# Side-chain substitutions at a nanobody interface with an archaeal protein

The starting design was a 125-residue nanobody set against a 6-pyruvoyl tetrahydropterin synthase family protein from a Thermoplasmatota archaeon. All structures and binding effects described here came from computation, and none was measured.

Target sequence: MNSIRLELDGWEKSITFSACHILPGHEKCGRMHGHNYAIHLRIEGEPKGKGVVYDFVPIKTKLKEIAERFDHGVLIPAGSENVNIKEDEVLFEIEEDRYIFPKTDSIIMDLERTTAEYLAKYILEKIIEEMRFPDNIKAVEIGVDESRGQGAWARRELDE

Starting nanobody: QVQLVESGGGLVQAGGSLRLSCAASGRSISKYIMGWFRQAPGKEREFVAAIFQVKGKTYYADSVKGRFTISRDNAKNTVYLQMNSLKPEDTAVYYCAAADTVIKWPIRSEDYGYWGQGTQVTVSS

Computed backbone of the complex, before any changes:
């Protein structure tokens, strides 16, 4: 195995955001609650040129930009049957409970759920679409933690 | 980079119907939230309708609810706006737009990064 794995730890590099959400159908997470999230990166590949696998600076900047888009927001899954997006507000209804969020606080996501799994997949897709990965890079992974030690990872193989 | 081309505009009498099409190329519309906006002469561009990829979720401006229907056909990479019961105040240039799957608000034109060149709709009395 000739591959080297590079890692960015979002907690250590301050690639983090604070957000809140509701996960209908879960016992505890079905209540409104928040997390401090971290975004992690793993890149697997072989060294090239001067022994470098990949330059972290552009991708670290991109990940911080993504984190900022979610920061201080209410994560709203547009595909949830519990969600109604109105002209000036979001209505989130679970059984007898009603939550009303101002539009300015709401981050509307084209997703069914706002779990760490879905966030990780979304961020990975954006990174693959927007960043260059030379042919020495074999795989890219994005992790999203809802707290230290708890999160989900998404992976993309870049081989043909 | 998605490119968008609107068609189907024209002159119609009040009470009539038109169907606008927005043909996309370069990327699948499944990568975007798709929207329609309109701009009447001397007015600011305003939101008409949006369709999310997830479950075909749709949203409409209050002024068009019940009269307009946004839809999409992924196989043809095309978004439609069916406009019924047209009124003179619907006269405008209609624009198709595409946005990232994460946006602050579907009404905001600032959240849409890709735009068509527009198609004229004129509703006569």
């Amino acid at each position: 195995m000739n591959s080297i794995r590079l890692e960015l730890d979002g907690w250590e590099k301050s690639i983090t955001f604070s957000a809140c959400h509701i996960l209908p159908g879960h016992e505890k997470c079905g209540r409104m609650h928040g997390h401090n999230y971290a975004i992690h990166l793993r890149i697997e590949g072989e060294p090239k040129g001067k022994g470098v696998v990949y330059d972290f600076v552009p991708i670290k900047t991109k990940l911080k930009e993504i984190a900022e888009r979610f920061d201080h927001g209410v994560l709203i899954p547009a595909g949830s049957e519990n969600v109604n997006i109105k002209e000036d507000e979001v209505l989130f209804e679970i059984e007898e409970d009603r939550y009303i969020f101002p539009k300015t606080d709401s981050i509307i996501m084209d997703l069914e759920r706002t779990t760490a799994e879905y966030l990780a997949k979304y961020i990975l897709e954006k990174i693959i679409e927007e960043m260059r990965f030379p042919d020495n890079i074999k795989a890219v992974e994005i992790g999203v933690d809802e707290s230290r030690g708890q999160g989900a990872w998404a992976r993309r193989e870049l081989d043909e | 980079q998605v490119q968008l081309v609107e068609s189907g505009g024209g002159l119609v009498q009040a009470g009539g119907s038109l169907r606008l099409s927005c043909a996309a190329s370069g990327r699948s519309i499944s990568k975007y939230i798709m929207g329609w906006f309109r701009q009447a002469p001397g007015k600011e561009r305003e939101f008409v309708a949006a369709i999310f990829q997830v479950k075909g979720k749709t949203y409409y401006a209050d002024s068009v609810k019940g009269r307009f229907t946004i839809s999409r056909d992924n196989a043809k990479n095309t978004v439609y706006l069916q406009m019924n019961s047209l009124k003179p105040e619907d006269t405008a240039v209609y624009y198709c737009a595409a946005a990232d799957t994460v946006i602050k608000w579907p009404i905001r034109s600032e959240d849409y990064g890709y735009w068509g060149q527009g198609t004229q709709v004129t509703v006569s009395s």

Numbering is sequential along each chain and follows no antibody scheme. Target residues are marked as such, and all others belong to the binder.

The nanobody used all three binding loops. CDR3 ran alongside target residues 107–110, pairing backbone with backbone, and laid W105 against a patch that included target I85, V90 and I108. CDR2 covered target A78, G79 and residues 110–112, while CDR1 formed salt bridges with target E129. Each round was compared with the baseline, the best design up to that point.

## CDR2 and CDR3 along the target's strands and loops

The first round introduced Y59N in CDR2, and predicted binding held steady. The tyrosine had rested against target I85, whereas asparagine hydrogen-bonded to that residue's backbone, and V54 lost contact with target L111. A polar contact may have offset the lost packing. The baseline kept Y59.

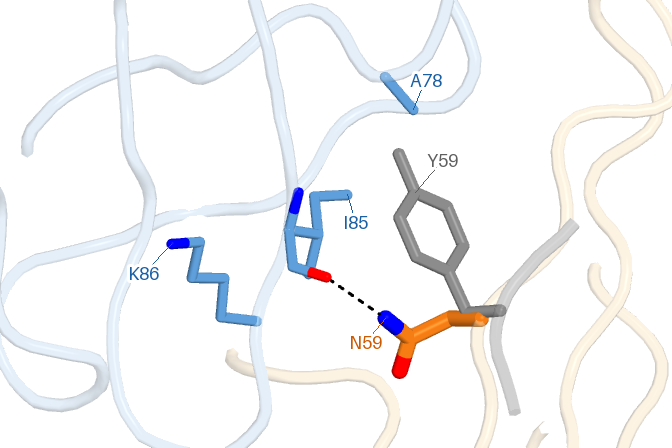
Y59N beside target A78, I85 and K86, with the old side chain in gray, the new one in orange and target residues in blue. Here and below, any dashes link polar atoms that lie close in one sampled model; some don't hold up in repeat predictions, and the text doesn't count them.

Benchmarked against the baseline, K104R in CDR3 ranked higher for predicted binding. Arginine kept the lysine's contact with target I107 and added a hydrogen bond to the backbone of target T104. Its longer reach and guanidinium group plausibly made that bond easier to form. R104 was carried forward.

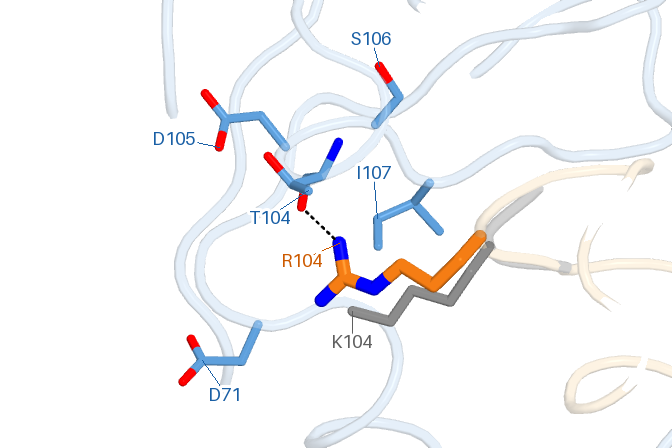
K104R with target T104, S106 and I107.

In the K55R variant, the binder's modelled hold on the target was weaker. This CDR2 lysine had only grazed target G79, E81 and E112, while arginine formed salt bridges with both glutamates. W105 also exchanged a contact with target E87 for one with target S106. These contacts do not readily explain the decline, although exposed salt bridges often repay little of the cost of shedding water. K55 stayed.

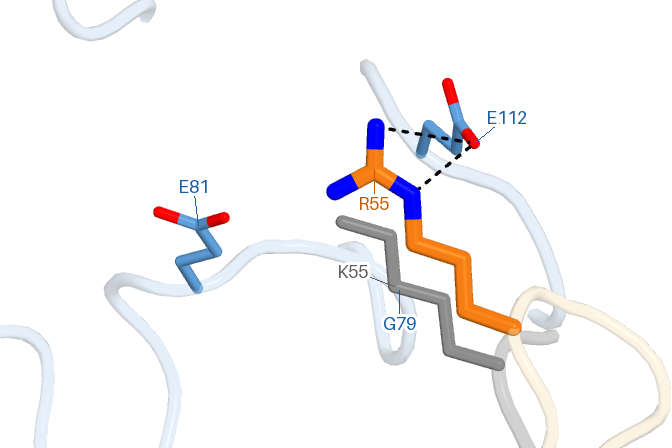
K55R with target G79, E81 and E112.

D100E in CDR3 rendered the binder less sticky toward the target in the prediction. Both acids formed salt bridges with target R69 and K126 and lay near the similarly charged target E130, but only aspartate hydrogen-bonded to target Y122. The extra methylene probably displaced the carboxylate from that partner. D100 was retained.

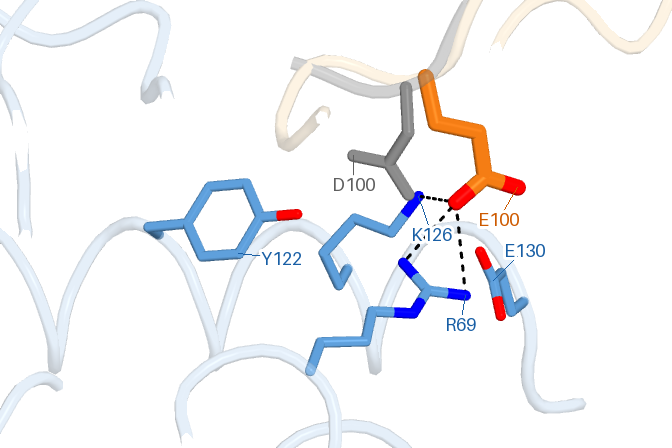
D100E among target R69, Y122, K126 and E130.

When I107F was introduced in CDR3, predicted binding became much tighter. The isoleucine had made no lasting contact, but phenylalanine reached target I85, K86 and E87, suggesting that its ring covered surface previously left open. Y59 also gained a hydrogen bond to the backbone of target I85, and K55 a salt bridge with target E112, while V54 lost contact with target A78. F107 joined the baseline.

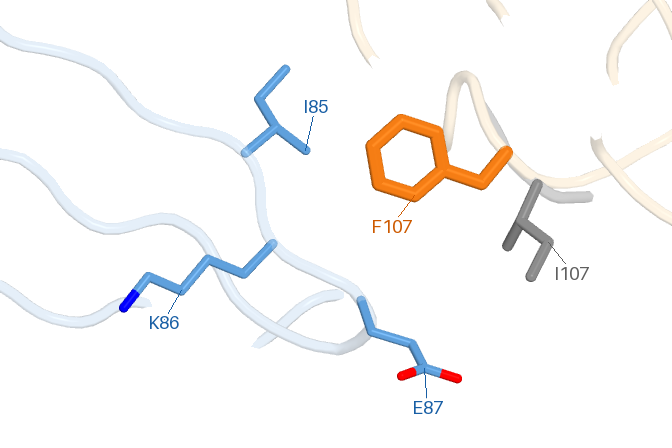
I107F with target I85, K86 and E87.

Set against that baseline, K57I in CDR2 ranked about equally for predicted binding. Lysine had hydrogen-bonded to the backbone of target A78, S80 and V83, whereas isoleucine merely brushed target A78 and G79. K55 picked up a bond to the backbone of target G79, which may have compensated in part. K57 was kept.

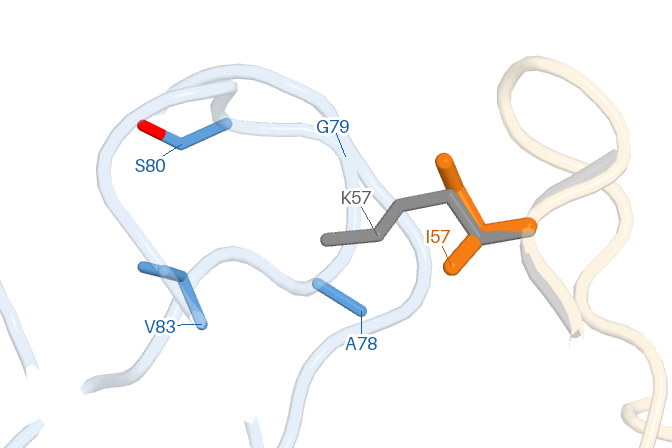
K57I with target A78, G79, S80 and V83.

With W105Y in CDR3, the binder's computed hold was far weaker. Tyrosine preserved the hydrogen bond to the backbone of target E87 and the contact with target K103, but no longer lay against target I85, D88, E89, V90 or I108. R27 also lost its packing against target E129. The smaller ring apparently could not fill the space occupied by the indole, and W105 remained.

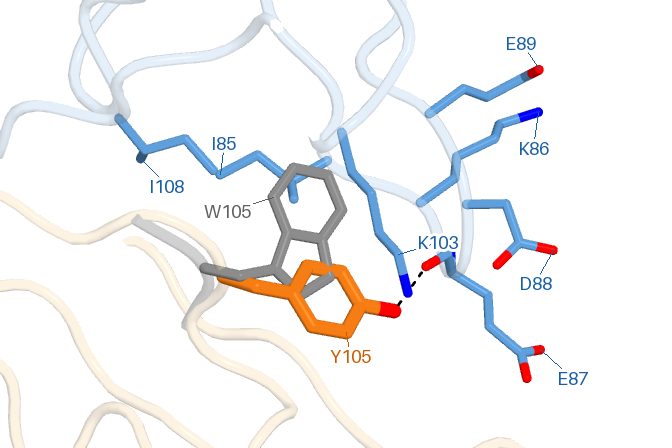
W105Y with target I85, E87, D88, E89, K103 and I108.

## The surroundings of target D110 and I85

Together, Q53E+R108S+D111N made the binder stickier in the prediction. Position 53 in CDR2 bonded to target D110 through its backbone both before and after. In CDR3, position 108 only skimmed target K103 with either side chain, and position 111 stayed clear of the target. The contacts did not explain the gain, and this round could not assign it to one substitution. All three were carried forward.

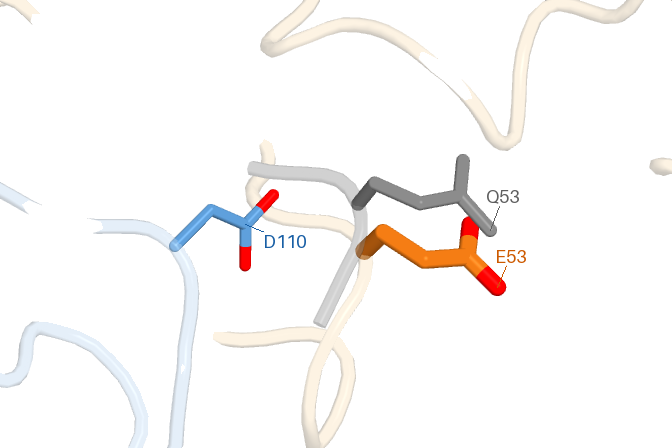
Q53E next to target D110.

Introducing T101P+I103L+F107Y in CDR3 gave much looser predicted binding. The backbone bonds to target D110 and I108 survived, but proline leaned on target Y122 instead of target D110, and leucine lost the packing against target I108. Tyrosine added contacts with target K86 and E87 and bonded to the backbone of target I85, while Y59 lost its own bond there. Any of the three substitutions could have been responsible, and none was adopted.

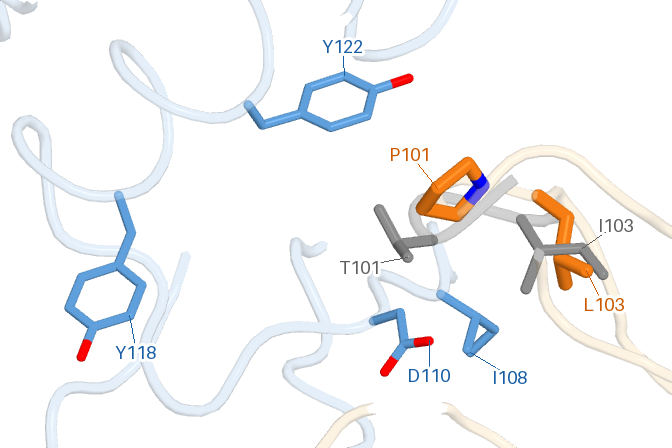
T101P and I103L with target I108, D110, Y118 and Y122.

Compared with the baseline, Y59P ranked far lower for predicted binding. Proline lost the hydrogen bond to target I85 and scarcely reached that residue. W105 lost contact with it too, although F52 gained one. Proline cannot donate a hydrogen bond and may also have distorted the binder's strand, so Y59 stayed.

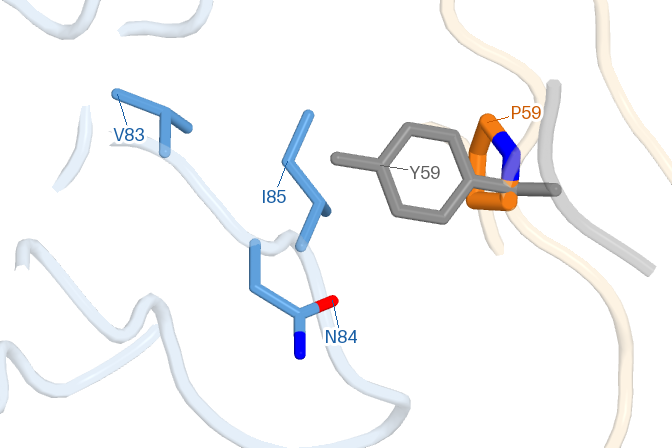
Y59P with target V83, N84 and I85.

In the Y59L+D100E+R104L variant, the modelled hold was much weaker. L59 still touched target I85 but could not hydrogen-bond to it. E100 kept the salt bridge with target K126, lost target Y122 and lay near the negative charge of target E130. L104 gave up the bond to target T104 and only grazed target I107 and its neighbours. D100E had been unfavorable alone, but the share of each substitution here was unresolved. The baseline stood.

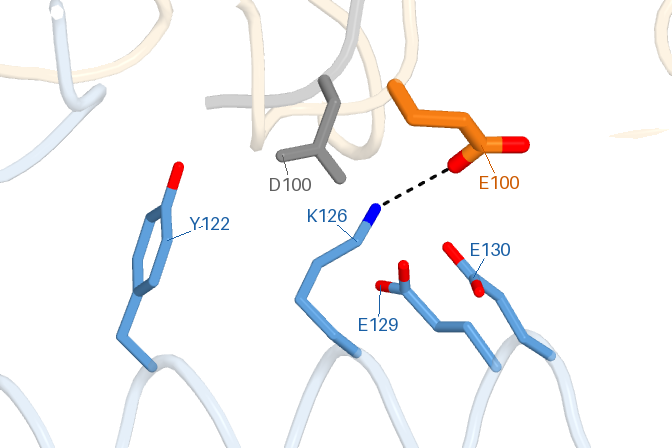
D100E with target Y122, K126, E129 and E130.

The reversion E53Q left the binder no more or less sticky in the prediction. Either residue bonded to target D110 through its backbone, which would explain why the side chain mattered little. The earlier joint gain therefore probably owed more to R108S, D111N or both. E53 was kept.

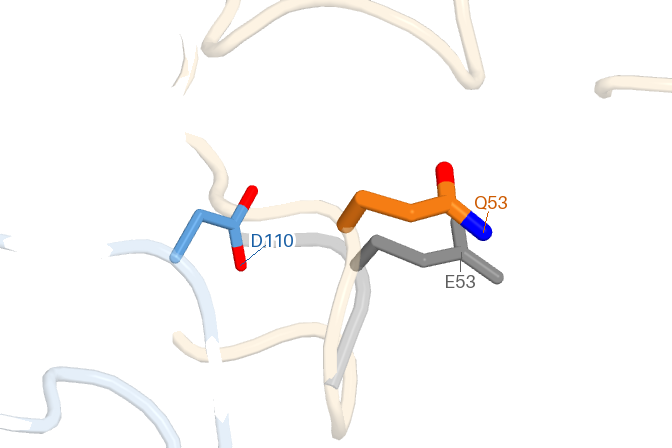
E53Q next to target D110.

When Y59F was introduced, predicted binding loosened. The ring still rested against target I85, but removing the hydroxyl removed the bond to its backbone, and K57 lost contact with target G79. Together with the tolerated asparagine, this suggested that a hydrogen-bonding group was useful at position 59. The tyrosine was retained.

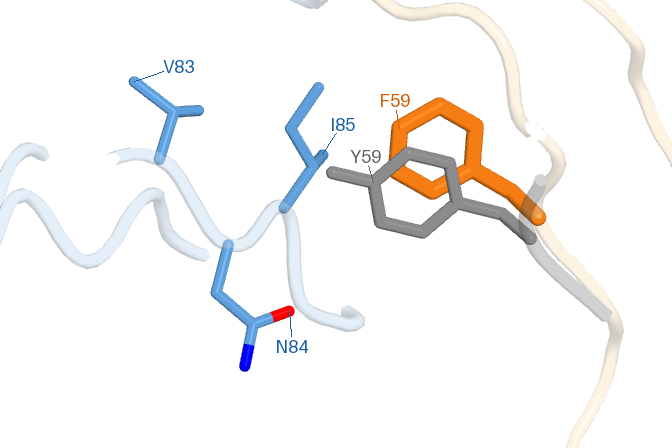
Y59F with target V83, N84 and I85.

## The centre and margins of the interface

Benchmarked against the baseline, the reversion R104K ranked about equally for predicted binding. Lysine lost the contact with target I107, but this time it made the hydrogen bond to the backbone of target T104. That bond may have mattered more than which basic residue supplied it. R104 stayed.

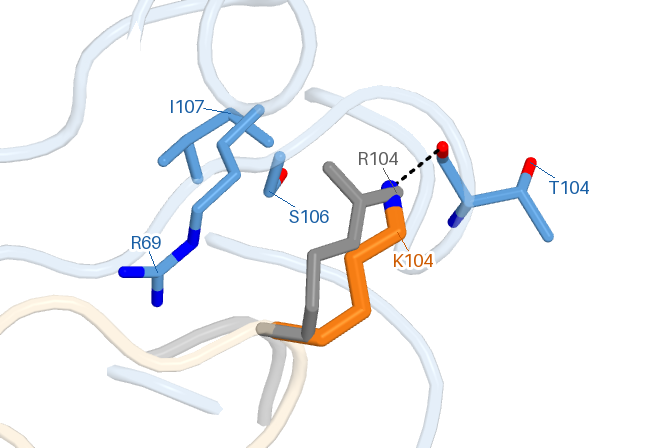
R104K with target R69, T104, S106 and I107.

In the Y114H variant, the computed hold was essentially unchanged. Neither side chain at this CDR3 position engaged the target persistently, so there was probably little to gain or lose. Y114 was kept.

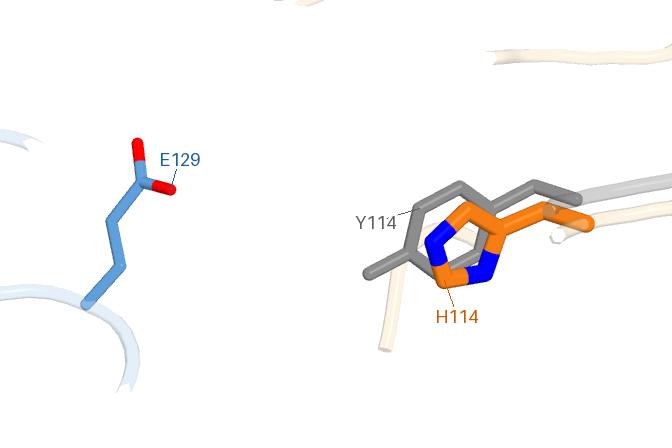
Y114H with target E129.

F52Y in CDR2 rendered the binder far less sticky in the prediction. Tyrosine kept the contacts with target A78, I108 and D110 and added target I85. Elsewhere, V102 and F107 gained contacts, but K31 lost a salt bridge with target E125, I33 lost target D110 and K57 lost target G79. The hydroxyl may have been poorly accommodated in this largely nonpolar site, shifting the surrounding loops. F52 remained.

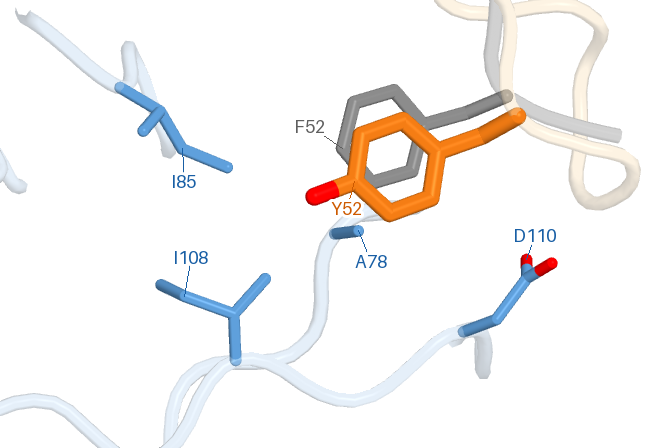
F52Y with target A78, I85, I108 and D110.

Introducing F107A made predicted binding much looser. Alanine could not reach target I85, and the hydrogen bond from Y59 to that residue disappeared. This mirrored I107F and suggested that the ring both covered target I85 and helped to position Y59. F107 was retained.

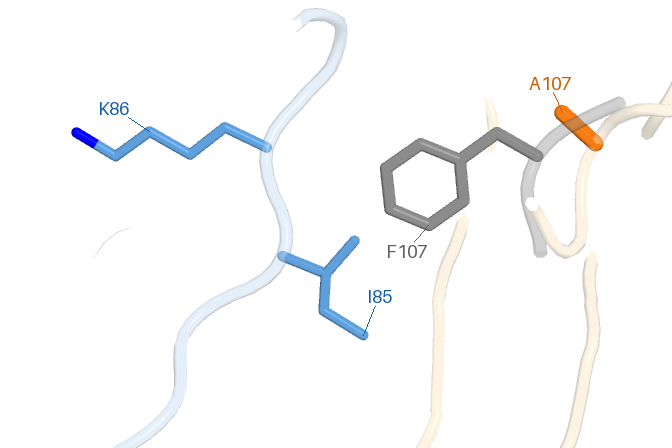
F107A with target I85 and K86.

Relative to the baseline, I103T in CDR3 ranked about equally for predicted binding. Threonine preserved both the backbone pairing and the packing with target I108, while P106 gained contact with that residue and F52 with target I85. Being β-branched like isoleucine, threonine probably suited the extended backbone. The baseline kept I103.

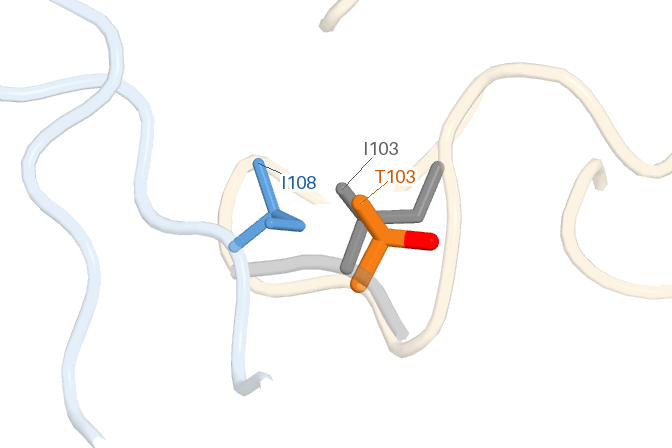
I103T against target I108.

## What the target wants from a binder

The best design carried Q53E+K104R+I107F+R108S+D111N. It had a confidently modelled interface, and its predicted binding was far better than that of the starting nanobody.

Final nanobody: QVQLVESGGGLVQAGGSLRLSCAASGRSISKYIMGWFRQAPGKEREFVAAIFEVKGKTYYADSVKGRFTISRDNAKNTVYLQMNSLKPEDTAVYYCAAADTVIRWPFSSENYGYWGQGTQVTVSS

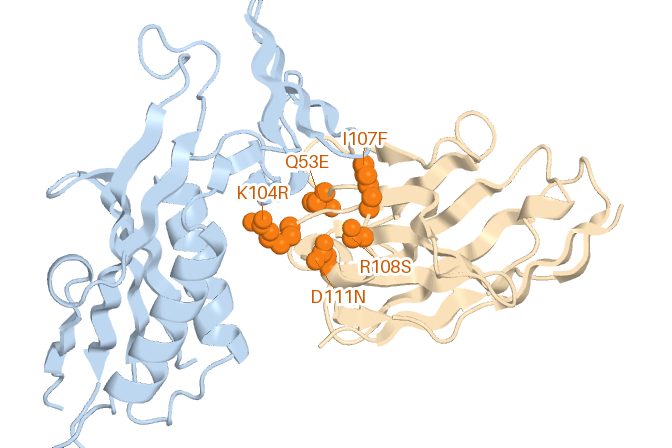
The whole final complex, with the target in pale blue, the binder in pale orange and the side chains that differ from the start as orange spheres.

The predictions favored a CDR3 that paired its backbone with target I108 and D110, with aromatic side chains covering the surface around target I85 and I108. These were tryptophan at 105 and phenylalanine at 52 and 107. They also favored tyrosine at 59 for its bond to the backbone of target I85, a basic residue at 104 able to bond to target T104, and a short aspartate at 100 beside target Y122 and K126. Positions 53, 57, 103 and 114 tolerated the alternatives tried singly.

The predictions argued against smaller side chains at 105 or 107, an added hydroxyl at 52, a longer acid at 100 and the loss of hydrogen bonding at 59. They also disfavored arginine at 55 despite its salt bridges, so added contacts alone did not ensure tighter predicted binding.